Target, a DUF86 domain-containing protein from Thermoproteaceae: MVSKPYESLSKAEKYAIRYSLIIIAETVSALALHIARRALGAVPQTPTHALRLLRDSGFLSPRECDELERLVKLRNLLAHRYWAVDDRRVYESVKGDFESLLNFLQRLEMLYGI

Starting design, an 88-residue minibinder: QVPDFFIEFLDRVQRLIEIKLEEIEYDDDDDDEEKKKEKKEYKKLLKKIKKYTGNDSKLREALENGDPEIFEILLKVLKFLLKIFLKQ

Predicted starting complex, target first:
Amino acid sequence: MVSKPYESLSKAEKYAIRYSLIIIAETVSALALHIARRALGAVPQTPTHALRLLRDSGFLSPRECDELERLVKLRNLLAHRYWAVDDRRVYESVKGDFESLLNFLQRLEMLYGI
Amino acid sequence: QVPDFFIEFLDRVQRLIEIKLEEIEYDDDDDDEEKKKEKKEYKKLLKKIKKYTGNDSKLREALENGDPEIFEILLKVLKFLLKIFLKQ
Repeated sequence: MVSKPYESLSKAEKYAIRYSLIIIAETVSALALHIARRALGAVPQTPTHALRLLRDSGFLSPRECDELERLVKLRNLLAHRYWAVDDRRVYESVKGDFESLLNFLQRLEMLYGI
Repeated sequence: QVPDFFIEFLDRVQRLIEIKLEEIEYDDDDDDEEKKKEKKEYKKLLKKIKKYTGNDSKLREALENGDPEIFEILLKVLKFLLKIFLKQ
């Protein structure tokens, strides 16, 4: 695996980062939808609606909800071709959001015994 | 609809894990215990995912019943993705 700075990454490495971010956002979406349905008995229409229900139920803090919403919305932006030229900015802007994602993961593991 | 989203999502995850397994096997660092453990974990996860890809009715039933294996898969997929992303 490459350990060099972002600027020295190959075109293929930069696309792999972008693809991973898209799938991470989709996984968060899938979890939010599934939890809202199973734990809250709700049927949210969108991942952002599901995240807000998790916030309203106390499962997510308002900050965590905002950060995960940014990640989910990022997926739509990353599908656009022009956003690829700013992949460094995208990478740097989402690093702080991963703390909320790791906290979310940890709570799910504790709640569901996985 | 939610089931269609899951079908497309699991297909993409399966492909990504398969690519990563090929990369690990191509890399000739067989003495790395972390890579051996990583390879084993990815194969287990891939096997679980493959139970549902290409079998839409089984996936729909598992989602409808709240099968705990779906939660396990989603959490392990997220860990896999974060590991890949942070290694960059």

The site is a largely helical, nonpolar surface of the target, running from Ile17 through Ile24 and Leu31 to Ile35 and flanked by Phe98, Leu101, Leu105 and Leu108. Charged Glu26 and Glu109 sit at its margins. The binder covers it with helices 1 and 4. The structures and binding effects described here, however plausible, are computed rather than measured. Throughout, edited residues are the binder's and their contact partners are the target's.

The first design has leucine in place of Arg12, phenylalanine in place of Leu75 and glutamate in place of Lys79. Arg12 and Lys79 form salt bridges with Glu26 and Glu109, while Leu75 lies against Leu31, Leu108 and Ile114. If these edits go ahead, the running best, so far the starting design, is predicted to be by far the better binder. The variant finds no reliable placement. Lost salt bridges, repulsion from Glu109 and a crowded ring could all contribute.

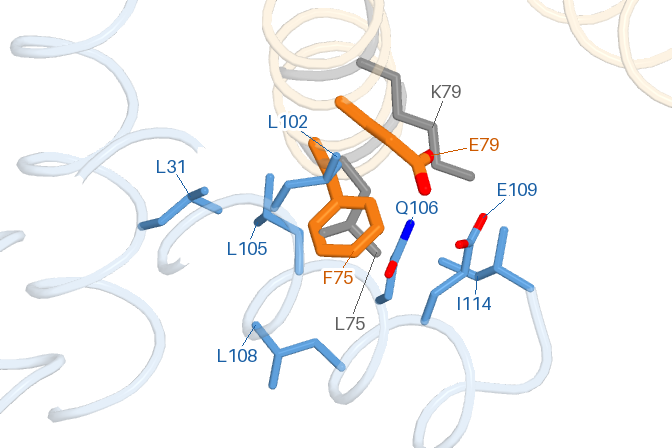
Phenylalanine in place of Leu75 and glutamate in place of Lys79 near Leu31 and Glu109, with old side chains gray, new ones orange and target residues blue. Here and below, any dashes link polar atoms that lie close in one sampled model; only those that persist from model to model count as bonds in the text.

The next design has serine in place of Asp67, a loop residue with no lasting target contact. Carrying this edit, the binder is improved in predicted binding and becomes the running best. Ser67 makes a backbone hydrogen bond to His34, and the binder's Phe85 gains contact with Val94. A small, neutral side chain may let the loop settle closer.

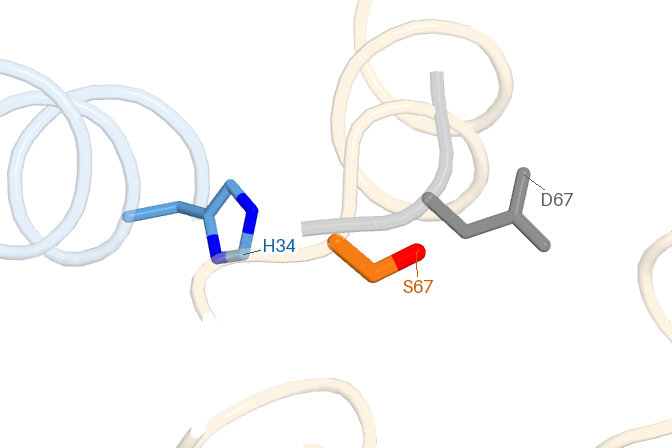
Serine in place of Asp67, with the target's His34.

Phenylalanine in place of Lys76 comes with methionine in place of Leu81. Lys76 only grazes Ile114, and Leu81 rests on Ile23 and Ile24. Once these edits are introduced, the modelled binding is neither appreciably tighter nor weaker, and neither is kept. Phe76 leans on Ile114 and Met81 reaches Ser20 as well, so added contact need not bring a gain.

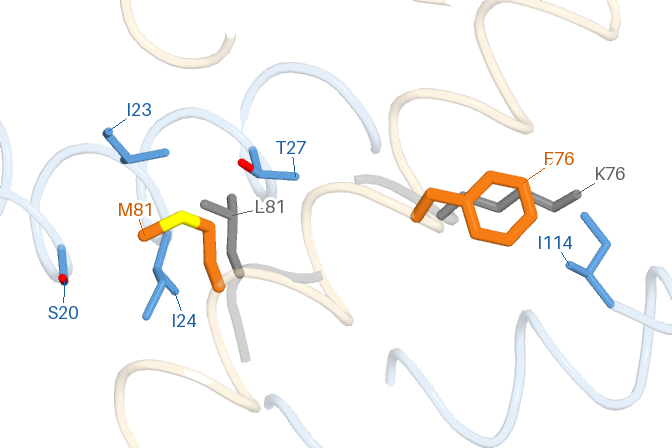
Methionine in place of Leu81 and phenylalanine in place of Lys76, with the target's Ser20, Ile23, Ile24 and Ile114.

Tyrosine in place of Phe5 alters a helix 1 ring that covers Glu26, Ala30 and Leu33. If this edit goes ahead, the running best is expected to remain the better binder. Tyr5 hydrogen-bonds to the backbone of Glu26 but leaves Ala30 and Leu33. Satisfying the hydroxyl apparently costs more in nonpolar contact than it returns.

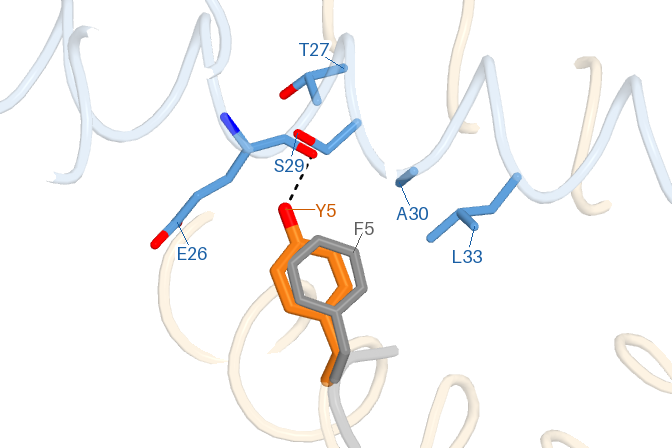
Tyrosine in place of Phe5, with the target's Glu26, Ala30 and Leu33.

Alanine in place of Val13 shortens a helix 1 side chain that just brushes Ile23. Carrying it, the binder is greatly impaired in predicted binding. Ala13 has no stable partner, and elsewhere the binder's Ser67 loses His34, Phe71 loses Leu108 and Leu78 loses Leu31. These distant losses suggest that the valine helps brace the binder's helices.

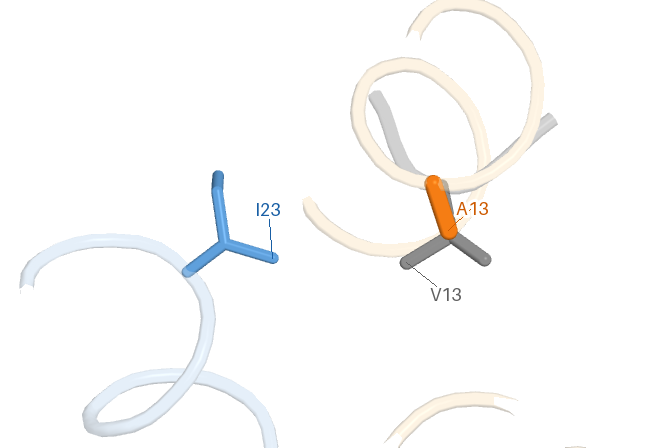
Alanine in place of Val13, with the target's Ile23.

Arginine in place of Phe6 puts a charge where a ring meets Ala30 and Leu33. Once it is introduced, the design is computed to be a weaker binder. Arg6 pairs with Glu26, close to the like charge of the target's Arg75, while the binder's Arg12 loses that salt bridge and Phe9 loses Glu26 and Thr27. Despite new contacts along helix 4, the edit seems to trade one ion pair for another and give up a nonpolar patch.

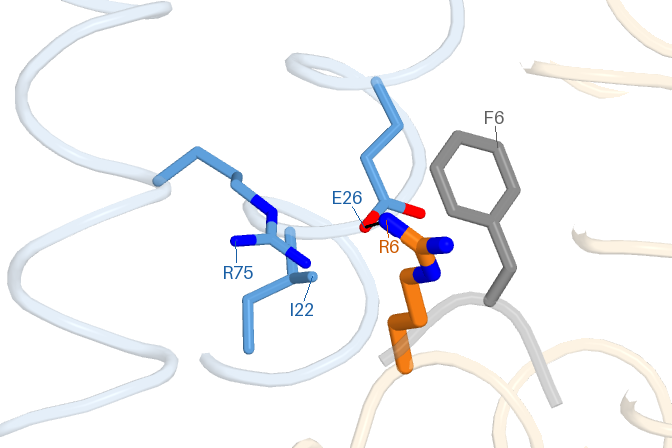
Arginine in place of Phe6, with the old binder overlaid on the new pose and the target's Glu26 and Arg75.

The next design combines leucine in place of Phe9, which touches Glu26 and Thr27, with isoleucine in place of Leu82, which touches Phe98 and Leu101. If both go ahead, the running best is predicted to be outperformed by a wide margin, so both are carried forward. Leu9 keeps the same partners, and Ile82 exchanges Phe98 for Leu102. The binder's Leu78 gains Val28, and its Arg12 no longer lies near the target's Arg75. The helices may seat more snugly, though neither edit can be credited alone.

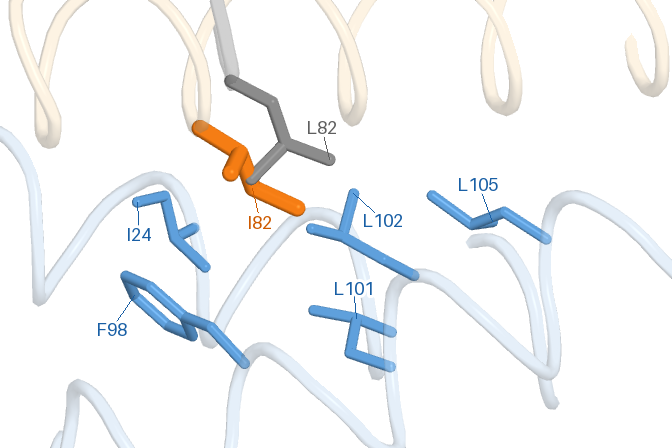
Isoleucine in place of Leu82, with the target's Phe98, Leu101 and Leu102.

Threonine in place of Val13 keeps the branched shape beside Ile23 but swaps a methyl for a hydroxyl. Carrying it, the binder is severely impaired in modelled binding. Thr13 still skims Ile23, yet the binder's Phe5 loses Ser29 and Glu64 loses its backbone hydrogen bond to Arg37. Taken with the alanine result, this suggests that the position needs enough nonpolar bulk.

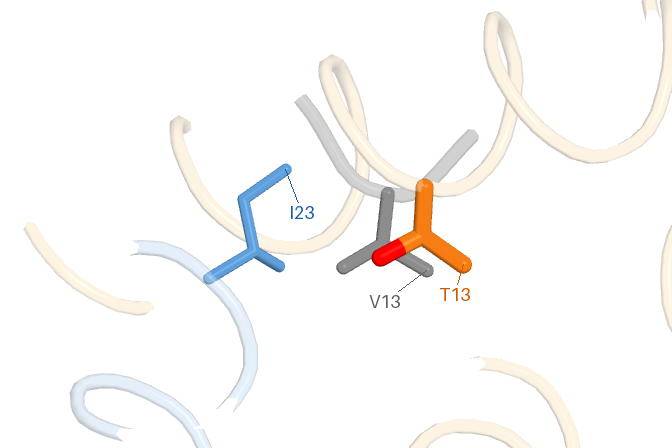
Threonine in place of Val13, with the target's Ile23.

Glutamine in place of Arg12, phenylalanine in place of Ala62 and lysine in place of Leu78 come together. Arg12 touches Ile23 and pairs with Glu26, Ala62 grazes His34, and Leu78 nestles among Ile24, Thr27, Val28, Leu101 and Leu105. Once these edits are introduced, predicted binding becomes far weaker, and no dependable bound arrangement emerges. Burying a lysine is a likely cost, but the lost salt bridge and the added ring may share the blame.

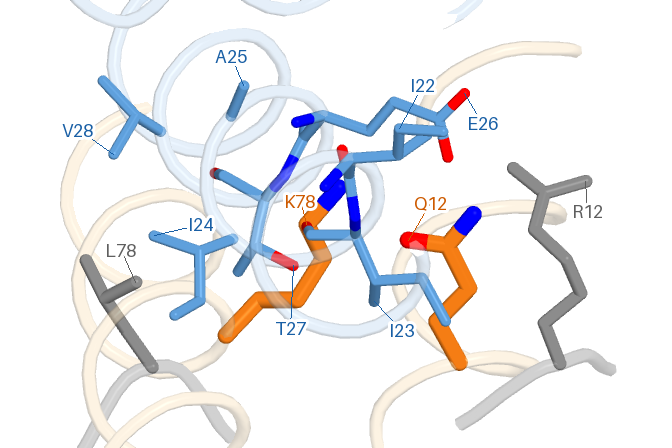
Lysine in place of Leu78 and glutamine in place of Arg12, overlaid on the earlier design's pose, with the target's Ile24, Glu26 and Val28.

Glutamate in place of Phe85 changes a helix 4 residue surrounded by Ile17, Ser20, Leu21, Ile24, Tyr91 and Phe98. If this edit goes ahead, the running best is expected to be much the better binder. The variant has no well-defined position on the target. This mostly nonpolar pocket probably cannot repay the cost of stripping water from a carboxylate.

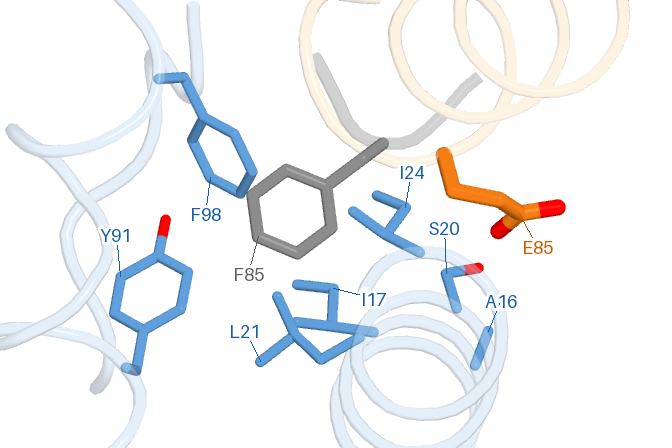
Glutamate in place of Phe85, with the target's Ile17, Leu21, Ile24 and Phe98.

Another design has phenylalanine in place of Leu16, valine in place of Leu63 and leucine in place of Phe71. Leu16 meets Tyr19 and Ile23, Leu63 lightly touches His34 and Arg37, and Phe71 spans Leu31, Ile35, Leu108, Tyr112 and Ile114. Carrying these edits, the binder is improved in computed binding and becomes the running best. Phe16 keeps only Tyr19, Val63 stays peripheral, and Leu71 keeps Ile35 and Tyr112. The binder's Phe6 gains His34, and its Leu75 trades Glu109 for Leu31. Neighbors may fit better, but the contacts do not clearly explain the gain or single out an edit.

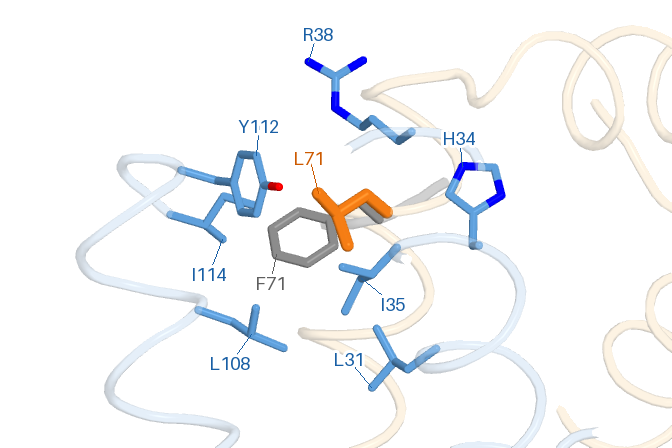
Leucine in place of Phe71, with the target's Leu31, Ile35, Leu108 and Tyr112.

Tryptophan in place of Val13 is paired with methionine in place of Lys87. The old residues make only glancing contact, with Ile23 and Met1 respectively. Once the edits are introduced, the binder is predicted to be about as tight as before, and they are set aside. Trp13 lies against Thr27 and hydrogen-bonds to it, Met87 still grazes Met1, and the binder's Phe6 loses Leu33 and His34. Tryptophan may supply the nonpolar bulk that alanine and threonine lack.

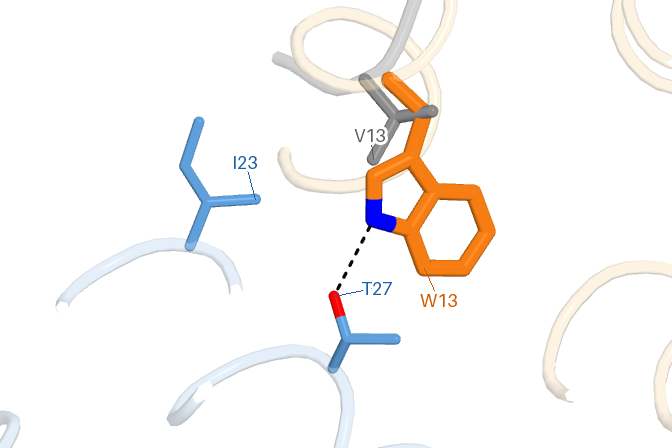
Tryptophan in place of Val13, with the target's Ile23 and Thr27.

Next come aspartate in place of Gly66, tryptophan in place of Leu71 and methionine in place of Gln88. Gly66 makes a backbone hydrogen bond to Arg38, Leu71 touches Ile35 and Tyr112, and Gln88 bonds backbone to backbone with Met1 and Val2. If these edits go ahead, the running best is predicted to stay far ahead. Asp66 gains a salt bridge with Arg38 and a hydrogen bond to His34, and Met88 reaches Ala16 and Ile17 while losing Val2. Trp71 abandons its position's former partners for His34, and the binder's Glu64 and Ser67 lose their backbone bonds. Either losing the flexible glycine or adding the large ring could unsettle the loop.

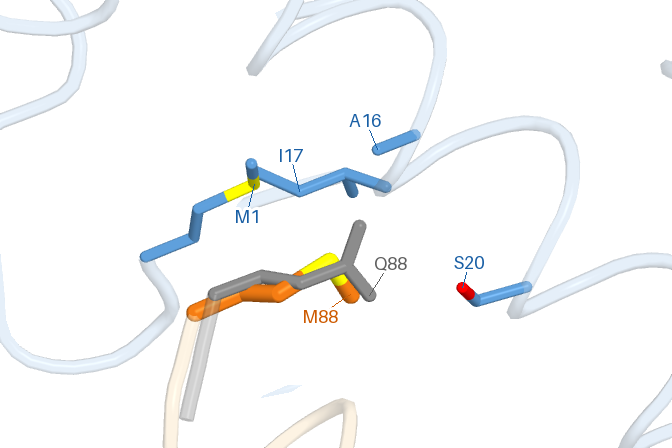
Methionine in place of Gln88, with the target's Met1, Ala16 and Ile17.

A further design has lysine in place of Pro68, methionine in place of Leu74 and tryptophan in place of Leu78. Pro68 touches Arg38, Leu74 covers Ala30, Leu31 and His34, and Leu78 rests on Thr27 and Val28. Carrying these edits, the binder is impaired in predicted binding. Lys68 stays against Arg38, and Met74 shifts to Thr27 and Leu31. Trp78 extends to Leu31, Leu101, Phe104 and Leu105, while the binder's Ile82 loses Leu101 and Leu102. The ring may displace its neighbors, though the other edits could matter as much.

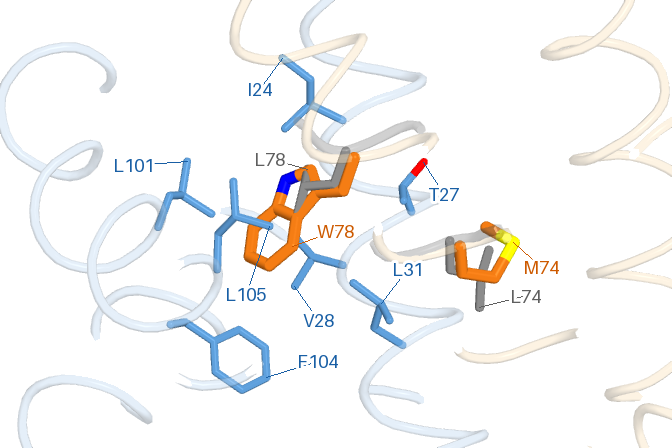
Tryptophan in place of Leu78 and methionine in place of Leu74, with the target's Thr27, Leu31, Leu101 and Phe104.

Glutamine in place of Lys76 removes a charge at the fringe, near Ile114. Once it is introduced, modelled binding is essentially neither tighter nor weaker, and lysine stays. Gln76 also just brushes Ile114, and the binder's Leu86 gains a backbone hydrogen bond with Met1. The charge appears to matter little.

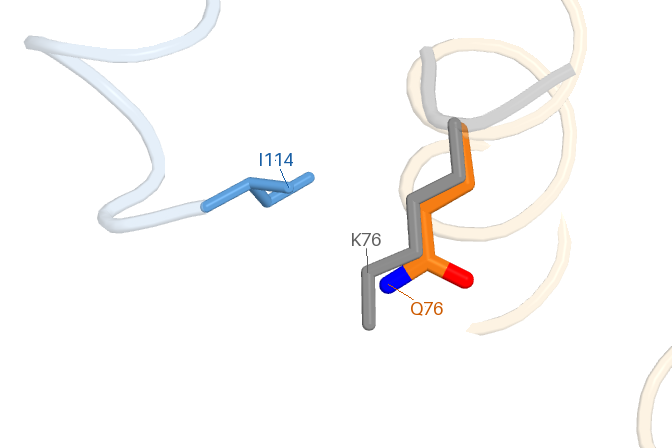
Glutamine in place of Lys76, with the target's Ile114.

Methionine in place of Lys76 puts a nonpolar chain at the same spot by Ile114. If this edit goes ahead, the running best is expected to be roughly matched, so it is not kept. Met76 holds no consistent target contact. The similar results with phenylalanine and glutamine suggest a position facing mostly solvent.

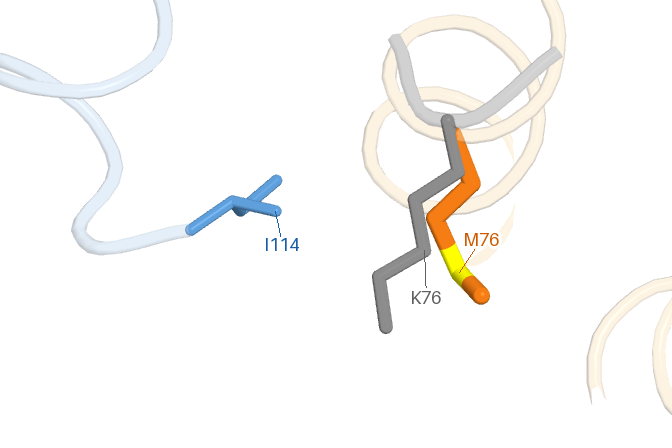
Methionine in place of Lys76, with the target's Ile114.

The best design overall carries Leu9, Phe16, Val63, Ser67, Leu71 and Ile82. It is predicted to bind far better than the start, with a confidently modelled interface.

Final design: QVPDFFIELLDRVQRFIEIKLEEIEYDDDDDDEEKKKEKKEYKKLLKKIKKYTGNDSKLREAVENGSPEILEILLKVLKFLIKIFLKQ

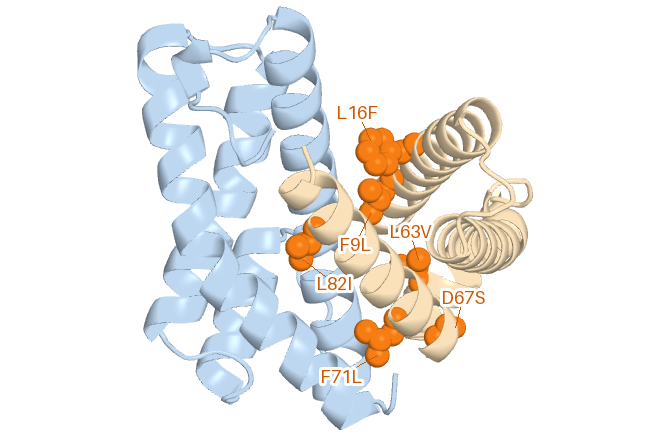
The final complex, with the target pale blue, the binder pale orange and side chains that differ from the start as orange spheres.

For this target, the predictions favor a nonpolar face on the binder's helix 4. Phe85 fills the pocket by the target's Ile17, Leu21, Ile24 and Phe98, and medium aliphatic side chains at 71, 74, 75, 78, 81 and 82 follow the surface beyond it. On helix 1, they favor phenylalanine at 5 and 6 over the target's Ala30, leucine at 9 and enough nonpolar bulk at 13. The favored designs keep Arg12 and Lys79 opposite the target's Glu26 and Glu109, although neither is tested alone. They also have a small-residue loop, Gly66 and Ser67, making backbone hydrogen bonds to the target's Arg38 and His34. Binder position 76 is tolerant.

The predictions disfavor charge at binder positions 6 and 85, a hydroxyl at 5, and alanine or threonine at 13. On evidence from combined edits only, they also disfavor lysine at 78 and tryptophan at 71 or 78. New salt bridges and hydrogen bonds bring no predicted benefit here when they displace existing nonpolar contacts.